The target, a sigma factor-like helix-turn-helix DNA-binding protein from Nostocaceae: MDICTSGVEAINLKEIVIALNDLLTAIYGIETRLSNLLIDIGFDKTQVECLPKHHLQQVVLGFLENLKQKLITFHDGERAYKIISRYYGLDGKPRATLQSLGEQLTISRERVRQLKEKTLKKCRNKSSRQFFETELQQEAAQLLSTLS

The starting design, a 72-residue minibinder: GFPPDFDLEQFEDLLDDLDDDYLDVMQDLDQELARHPGLAGEIARRKRQARRAERRMRRRLIRQWRRHLRAQ

Predicted structure:
């Protein structure tokens, strides 16, 4: 299991991790990486740094799915998720601009910006933070126990 | 009423959701006016109705929030 199934998956994972870290930084208001969250919820720095790539991919994709599940529970959550996922490029594809999202959604660029900021605000509330932390801890703990 | 652990941030989010719904309604009415300029009077009336409904709901939410705070 040491060899990635394809170079495209490895490249795509790197872009997705960058996108996720940018989103986390936007949510928390300070530079925040997924690795920081794992350490904050109690994982050892060495465990995080030595995580094999395919396990890292599982944690990243799991977190992104949990993010999607949480966002779709928000008011008009499908629109909120489309804005966030496309603006940050969470699928590894080129990031959308606020202007292009406004064209797709038939609203102004400024309206998209406002909706994006409101969605980020909701992601940093207590209920959302607890959800993300709990789900991340469960996924990472399961994975790390498998490695031991 | 609100759940016992409902906090100020969640209440502010709820008011923001109400504003978003109102703005979406206004945008829809502006688009309808652009397609049907002869309906200007009707659309103006519907805009006034939407403003009144938003104000009623906002007042209701604020009253519920005040009751929630007193129960803490």
């Amino acid at each position: 299991m040491d060899i990635c199934t394809s170079g495209v998956e490895a490249i795509n994972l790197k872009e997705i991790v960058i996108a996720l870290n940018d989103l986390l930084t936007a949510i928390y208001g300070i530079e925040t990486r997924l690795s920081n969250l794992l350490i904050d919820i109690g994982f050892d720095k060495t465990q995080v740094e030595c995580l094999p790539k395919h396990h890292l991919q599982q944690v990243v994709l799991g977190f992104l799915e949990n993010l999607k599940q949480k966002l779709i529970t928000f008011h008009d959550g499908e629109r909120a998720y489309k804005i966030i996922s496309r603006y940050y490029g969470l699928d590894g594809k080129p990031r959308a601009t606020l202007q292009s999202l406004g064209e797709q959604l038939t609203i102004s660029r400024e309206r998209v910006r406002q909706l994006k900021e409101k969605t980020l605000k909701k992601c940093r509330n207590k209920s959302s933070r607890q959800f993300f932390e709990t789900e991340l801890q469960q996924e990472a703990a399961q994975l790390l126990s498998t490695l031991s | 009423g609100f759940p016992p652990d409902f906090d100020l941030e969640q209440f502010e989010d709820l008011l923001d959701d109400l504003d978003d719904d109102y703005l979406d309604v206004m945008q829809d009415l502006d688009q309808e006016l652009a397609r049907h300029p002869g309906l200007a009077g009707e659309i103006a009336r519907r805009k006034r109705q939407a403003r009144r409904a938003e104000r009623r709901m906002r007042r209701r939410l604020i009253r519920q929030w005040r009751r929630h705070l007193r129960a803490q």

The target's site is rich in positive charge, with Arg79, Arg111, Lys118, Lys121 and Lys122 on helices, alongside Leu115. Loops contribute His75, Asp76, Thr106, Ile107, Ser108 and Asn125. The binder meets it with its acidic first helix. Below, residues numbered 75 and above are the target's, and the rest are the binder's.

All structures and binding effects here are model predictions, and experiments might show something different. Each step edits the baseline, the best design so far, and is compared with it.

Problem. Asp20 forms salt bridges with Arg111 and Lys118 and rests against Leu115, while Leu69, on the second helix, has no steady target contact. What do D20L and L69R do?

Solution. Predicted affinity is lower, and the model cannot place the binder reliably. Losing an acid and adding a base may both hurt against a positive site.

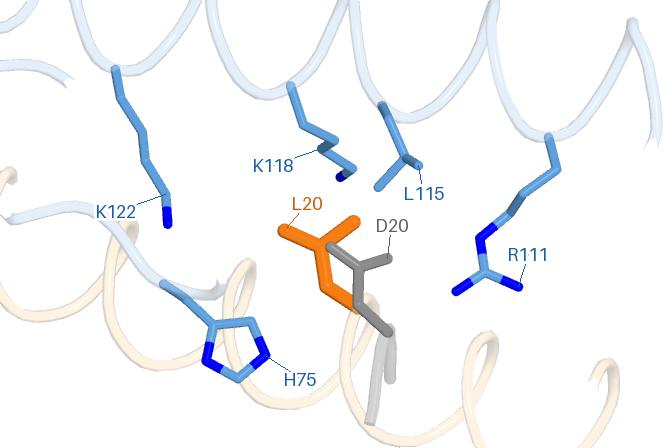
D20L near the target's Arg111, Leu115 and Lys118, with the old side chain gray, the new one orange and target residues blue. Dashes in these pictures mark polar contacts in a single prediction; only those that persist from model to model count as bonds in the text.

Problem. Asp16 pairs with Lys121 and touches Lys118; Asp17 pairs with Lys122 and touches His75. How do D16E and D17E fare?

Solution. They lower predicted affinity and leave the pose uncertain. Charge is unchanged, so the extra length may misplace one or both carboxylates.

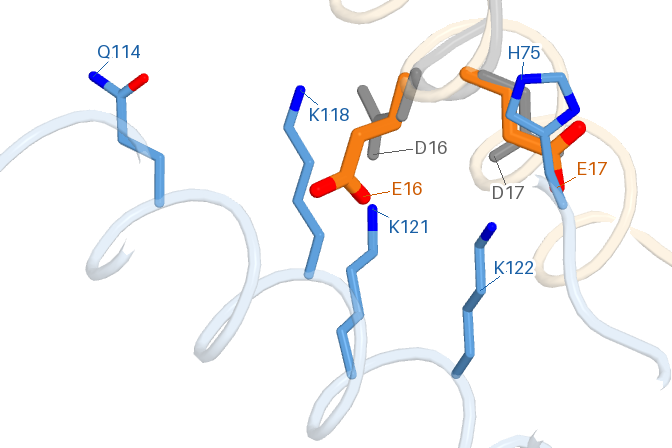
D16E and D17E, laid onto the baseline pose, near His75, Lys118, Lys121 and Lys122.

Problem. Glu12 only grazes Lys121, and Gln27 lies against Ile107. What follows from E12L and Q27K?

Solution. The variant has lower predicted affinity and no dependable pose. Both edits make the binder less negative, which probably weakens its attraction to the site.

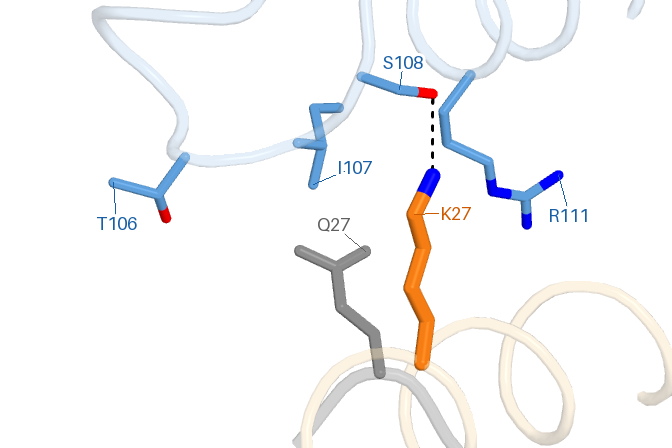
Q27K near Ile107, Ser108 and Arg111.

Problem. Asp16 bridges to Lys121, and Asp20 to Arg111 and Lys118. What about D16S with D20P?

Solution. Predicted affinity drops, with no clear binding arrangement. Two charges disappear, and proline, which lacks a backbone NH, may distort the helix.

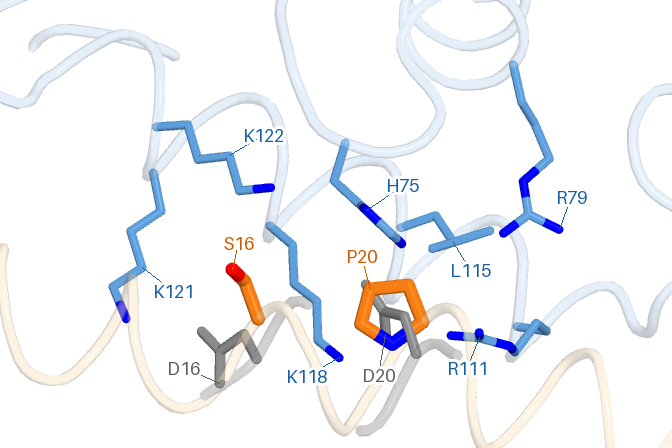
D16S and D20P, laid onto the baseline pose, near Arg111, Lys118 and Lys121.

Problem. Gln27 touches Ile107. What does Q27D do alone?

Solution. Predicted affinity is higher, and this design becomes the baseline. Asp27 keeps the Ile107 contact and forms a salt bridge with Arg111, while Asp20 loses both its salt bridge and its backbone hydrogen bond to that arginine. A short acid at 27 appears to suit this end of the site.

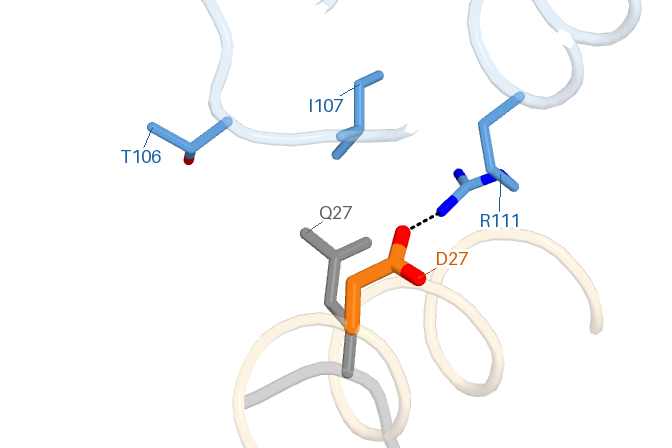
Q27D near Thr106, Ile107 and Arg111.

Problem. Asp17 pairs with Lys122 beside His75, and Asp20 now pairs only with Lys118 while touching Leu115. How do D17N and D20L compare?

Solution. Predicted affinity comes out lower. The pose shifts, and Asn17 holds Lys122 by a hydrogen bond. Leu20 nestles against His75, Leu115 and Lys118, and its backbone bonds to Arg111. These contacts apparently fail to repay the lost salt bridges.

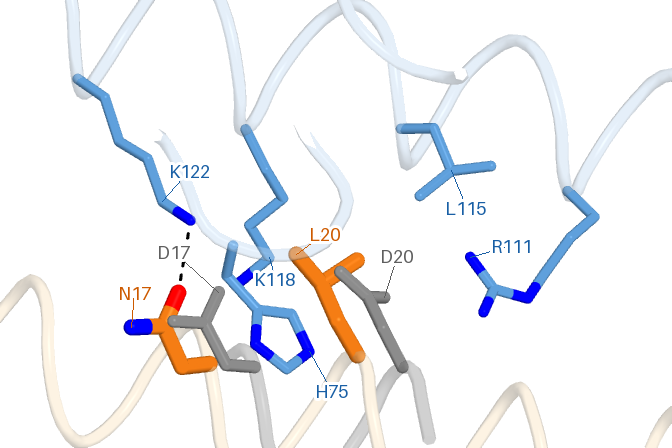
D17N and D20L near His75, Leu115, Lys118 and Lys122.

Problem. Glu12 sits at the fringe near Lys121, and Leu23 leans on Arg111. What happens with E12F and L23R?

Solution. Predicted affinity is far lower, and the placement is unreliable. Arg23 may repel Arg111, though losing the charge of Glu12 could also matter.

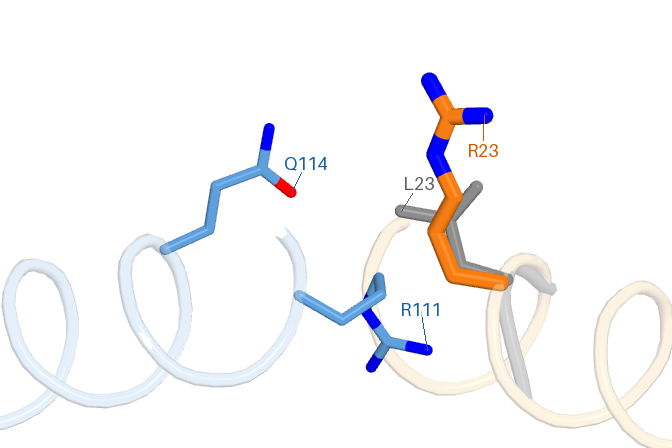
L23R, laid onto the baseline pose, near Arg111 and Gln114.

Problem. Asp20 contacts Leu115 and bridges to Lys118, while Met26 makes no lasting contact with the target. What do D20S and M26Q bring?

Solution. Much higher predicted affinity makes this the new baseline. Ser20 hydrogen bonds to Arg111 through both side chain and backbone, and still touches Lys118. Asp17 picks up a salt bridge to Lys118, Glu9 bonds to Ser127, and Asp27 gives up its salt bridge to Arg111. Gln26 stays off the interface, so the small serine is the likelier cause, although neither edit is tested alone.

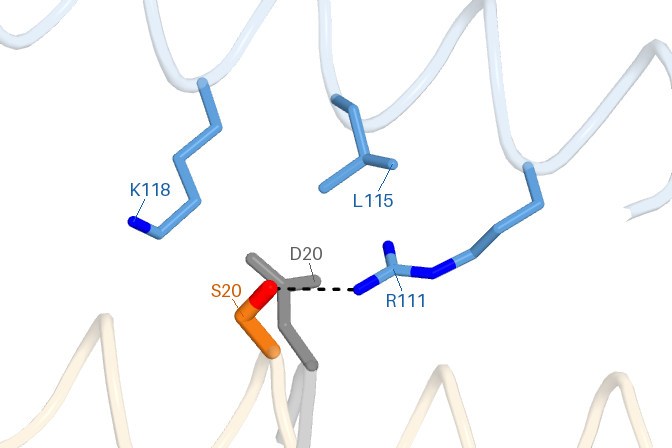
D20S near Arg111, Leu115 and Lys118.

Problem. Asp13 touches Lys122 and hydrogen bonds to Asn125; Asp17 bridges to Lys118 and Lys122. What is the effect of D13N and D17N?

Solution. Predicted affinity falls steeply, and no trustworthy pose emerges. Asparagine keeps the size of aspartate without its charge, suggesting that charge matters at one or both positions.

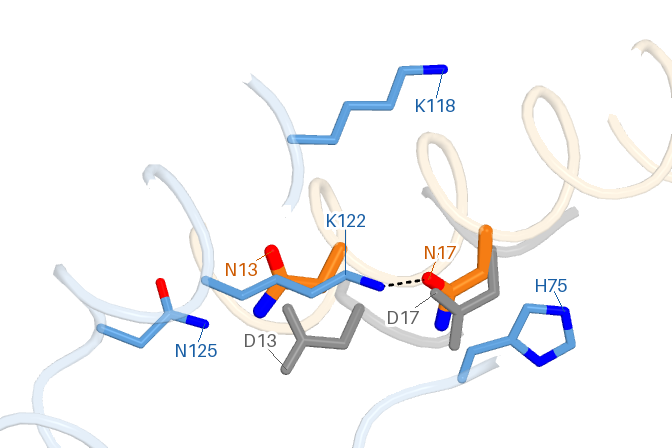
D13N and D17N near Lys118, Lys122 and Asn125.

Problem. Ser20 bonds to Arg111, and Asp27 now bonds to the side chain and backbone of Ser108 while touching Arg111. Where do S20K and D27Q lead?

Solution. They give far lower predicted affinity and an unresolved pose. Lysine would put a positive charge between Arg111 and Lys118, and restoring Gln27 undoes an earlier gain.

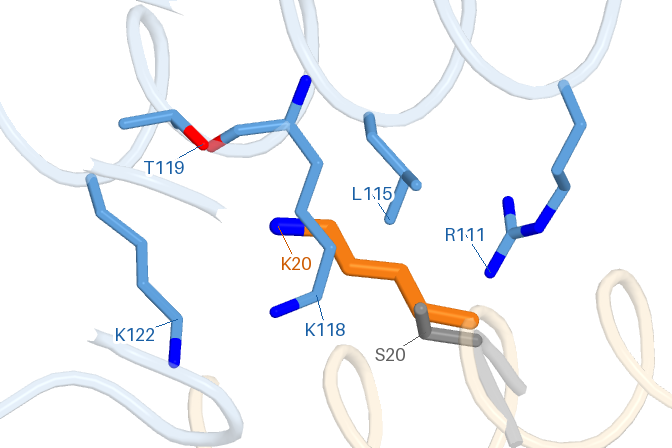
S20K, laid onto the baseline pose, near Arg111, Leu115 and Lys118.

Problem. Gln31 brushes Thr106, Ile107 and Ser108. What does Q31E do?

Solution. Predicted affinity is much lower. Glu31 skims only Thr106. Asp27 regains its Arg111 salt bridge but loses the bond to the Ser108 backbone, and Glu9 lets go of Ser127. The hydrogen bonds at the two ends may be worth more than added charge, though the contacts do not show why this peripheral edit disturbs them.

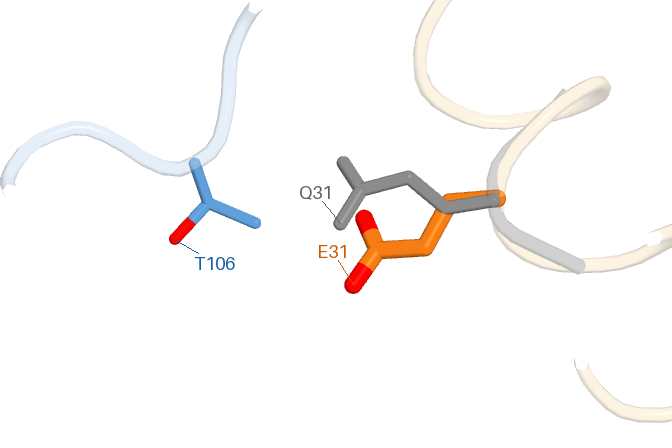
Q31E near Thr106, with the old binder laid onto the new pose.

Problem. Asp21 rests on His75 and hydrogen bonds to it, close to the like-charged Asp76. How does D21Y fare?

Solution. There is a large drop in predicted affinity, and the pose is in doubt. Any relief from repulsion seems outweighed by the ring's bulk or the loss of the acid that bonds to His75.

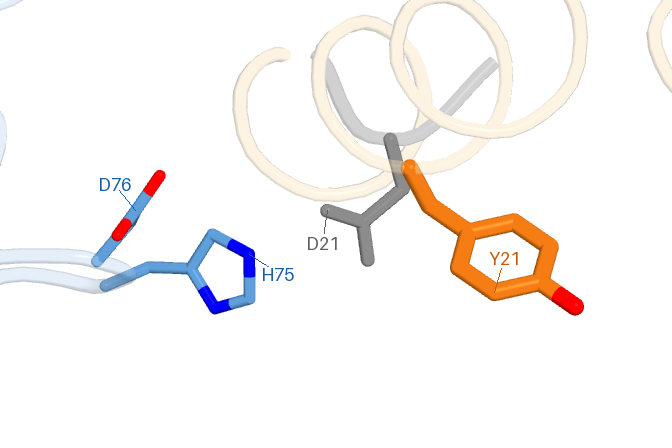
D21Y near His75 and Asp76.

Problem. Ser20 bonds to Arg111, and Asp27 to Ser108. What comes of S20D with D27I?

Solution. Predicted affinity is far lower, with no convincing placement. Isoleucine's side chain cannot hydrogen bond to Ser108, and Asp20 reverses part of the previous gain, so either may be responsible.

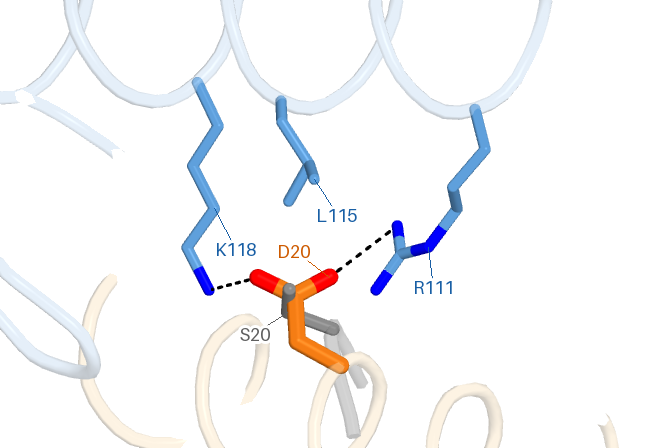
S20D near Arg111, Leu115 and Lys118.

Problem. Asp13 lies against Lys122 and bonds to Asn125. What about D13Y?

Solution. This edit alone sharply lowers predicted affinity and leaves the binder without a settled position. A large neutral ring probably suits this lysine-lined spot less than a compact acid.

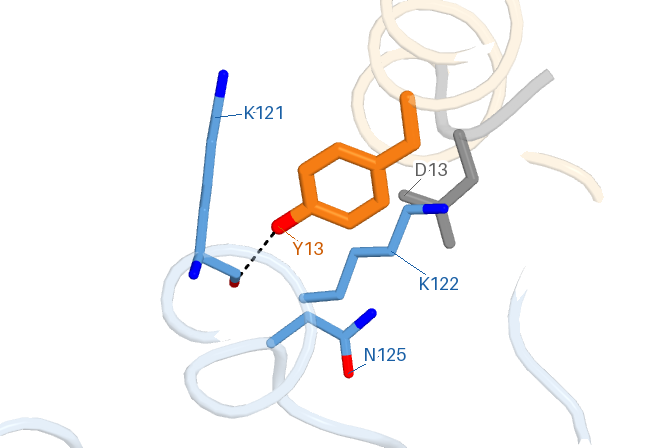
D13Y near Lys121, Lys122 and Asn125.

Problem. Asp21 bonds to His75, next to Asp76. How does D21W compare?

Solution. As with tyrosine, predicted affinity is much lower and the pose indeterminate. Together, these variants suggest that a large aromatic cannot replace the short acid here.

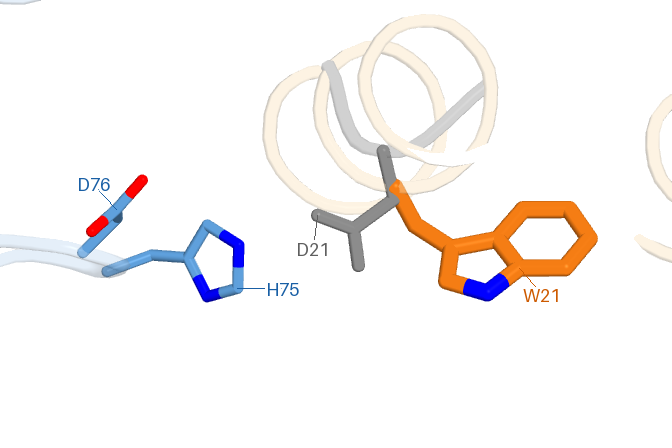
D21W near His75 and Asp76.

Problem. Leu23 and Asp27 both touch Arg111, and Asp27 bonds to Ser108. What do L23Y and D27E change?

Solution. Predicted affinity ends up lower. Tyr23 still lies on Arg111, and Glu27 keeps the Ser108 bonds but touches Ile107 instead of Arg111. The larger side chains may fit less well, but such similar contacts explain little.

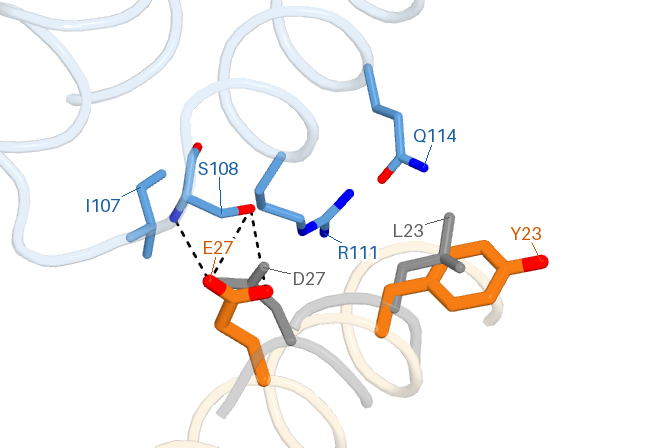
L23Y and D27E near Ile107, Ser108 and Arg111.

Problem. Glu9 touches Asn125 and bonds to Ser127 and the Lys126 backbone; Asp16 pairs with Lys121. What results from E9T and D16W?

Solution. Predicted affinity declines sharply, and the model settles on no pose. Threonine is probably too short to make the same bonds, and tryptophan cannot form a salt bridge.

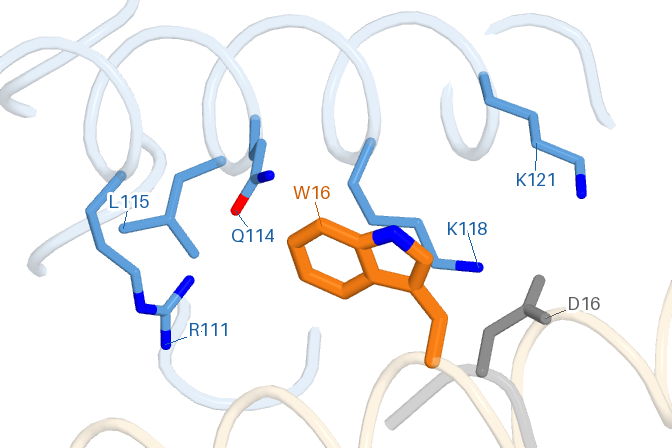
D16W near Gln114, Lys118 and Lys121.

The best design overall carries D20S, M26Q and Q27D, with a confidently modelled interface and far higher predicted affinity than the start: GFPPDFDLEQFEDLLDDLDSDYLDVQDDLDQELARHPGLAGEIARRKRQARRAERRMRRRLIRQWRRHLRAQ

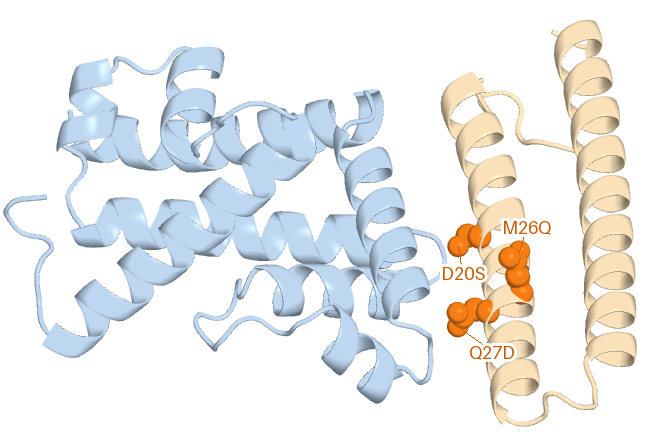
The final complex, with the target pale blue, the binder pale orange and side chains that differ from the start as orange spheres.

For this target, the predictions favor an acidic helix with precisely placed, mostly short side chains. Asp13, Asp16 and Asp17 face Asn125 and the cluster of Lys118, Lys121 and Lys122. Asp21 bonds to His75, and Asp24, never edited, bridges to Arg79 and Arg111. Arg111 also takes a small hydroxyl from Ser20 and nonpolar contact from Leu23. At the ends, Glu9 reaches Ser127 and Asp27 holds Ser108.

The predictions argue against large aromatics at 13 and 21. Less directly, since these edits come in pairs, they discourage bases at 20, 23 and 27, proline within the helix, and lengthening or neutralizing the aspartates that face the lysines. Nor is more negative charge always favored: the best design has serine at 20 and glutamine at 31, where acids are also tried.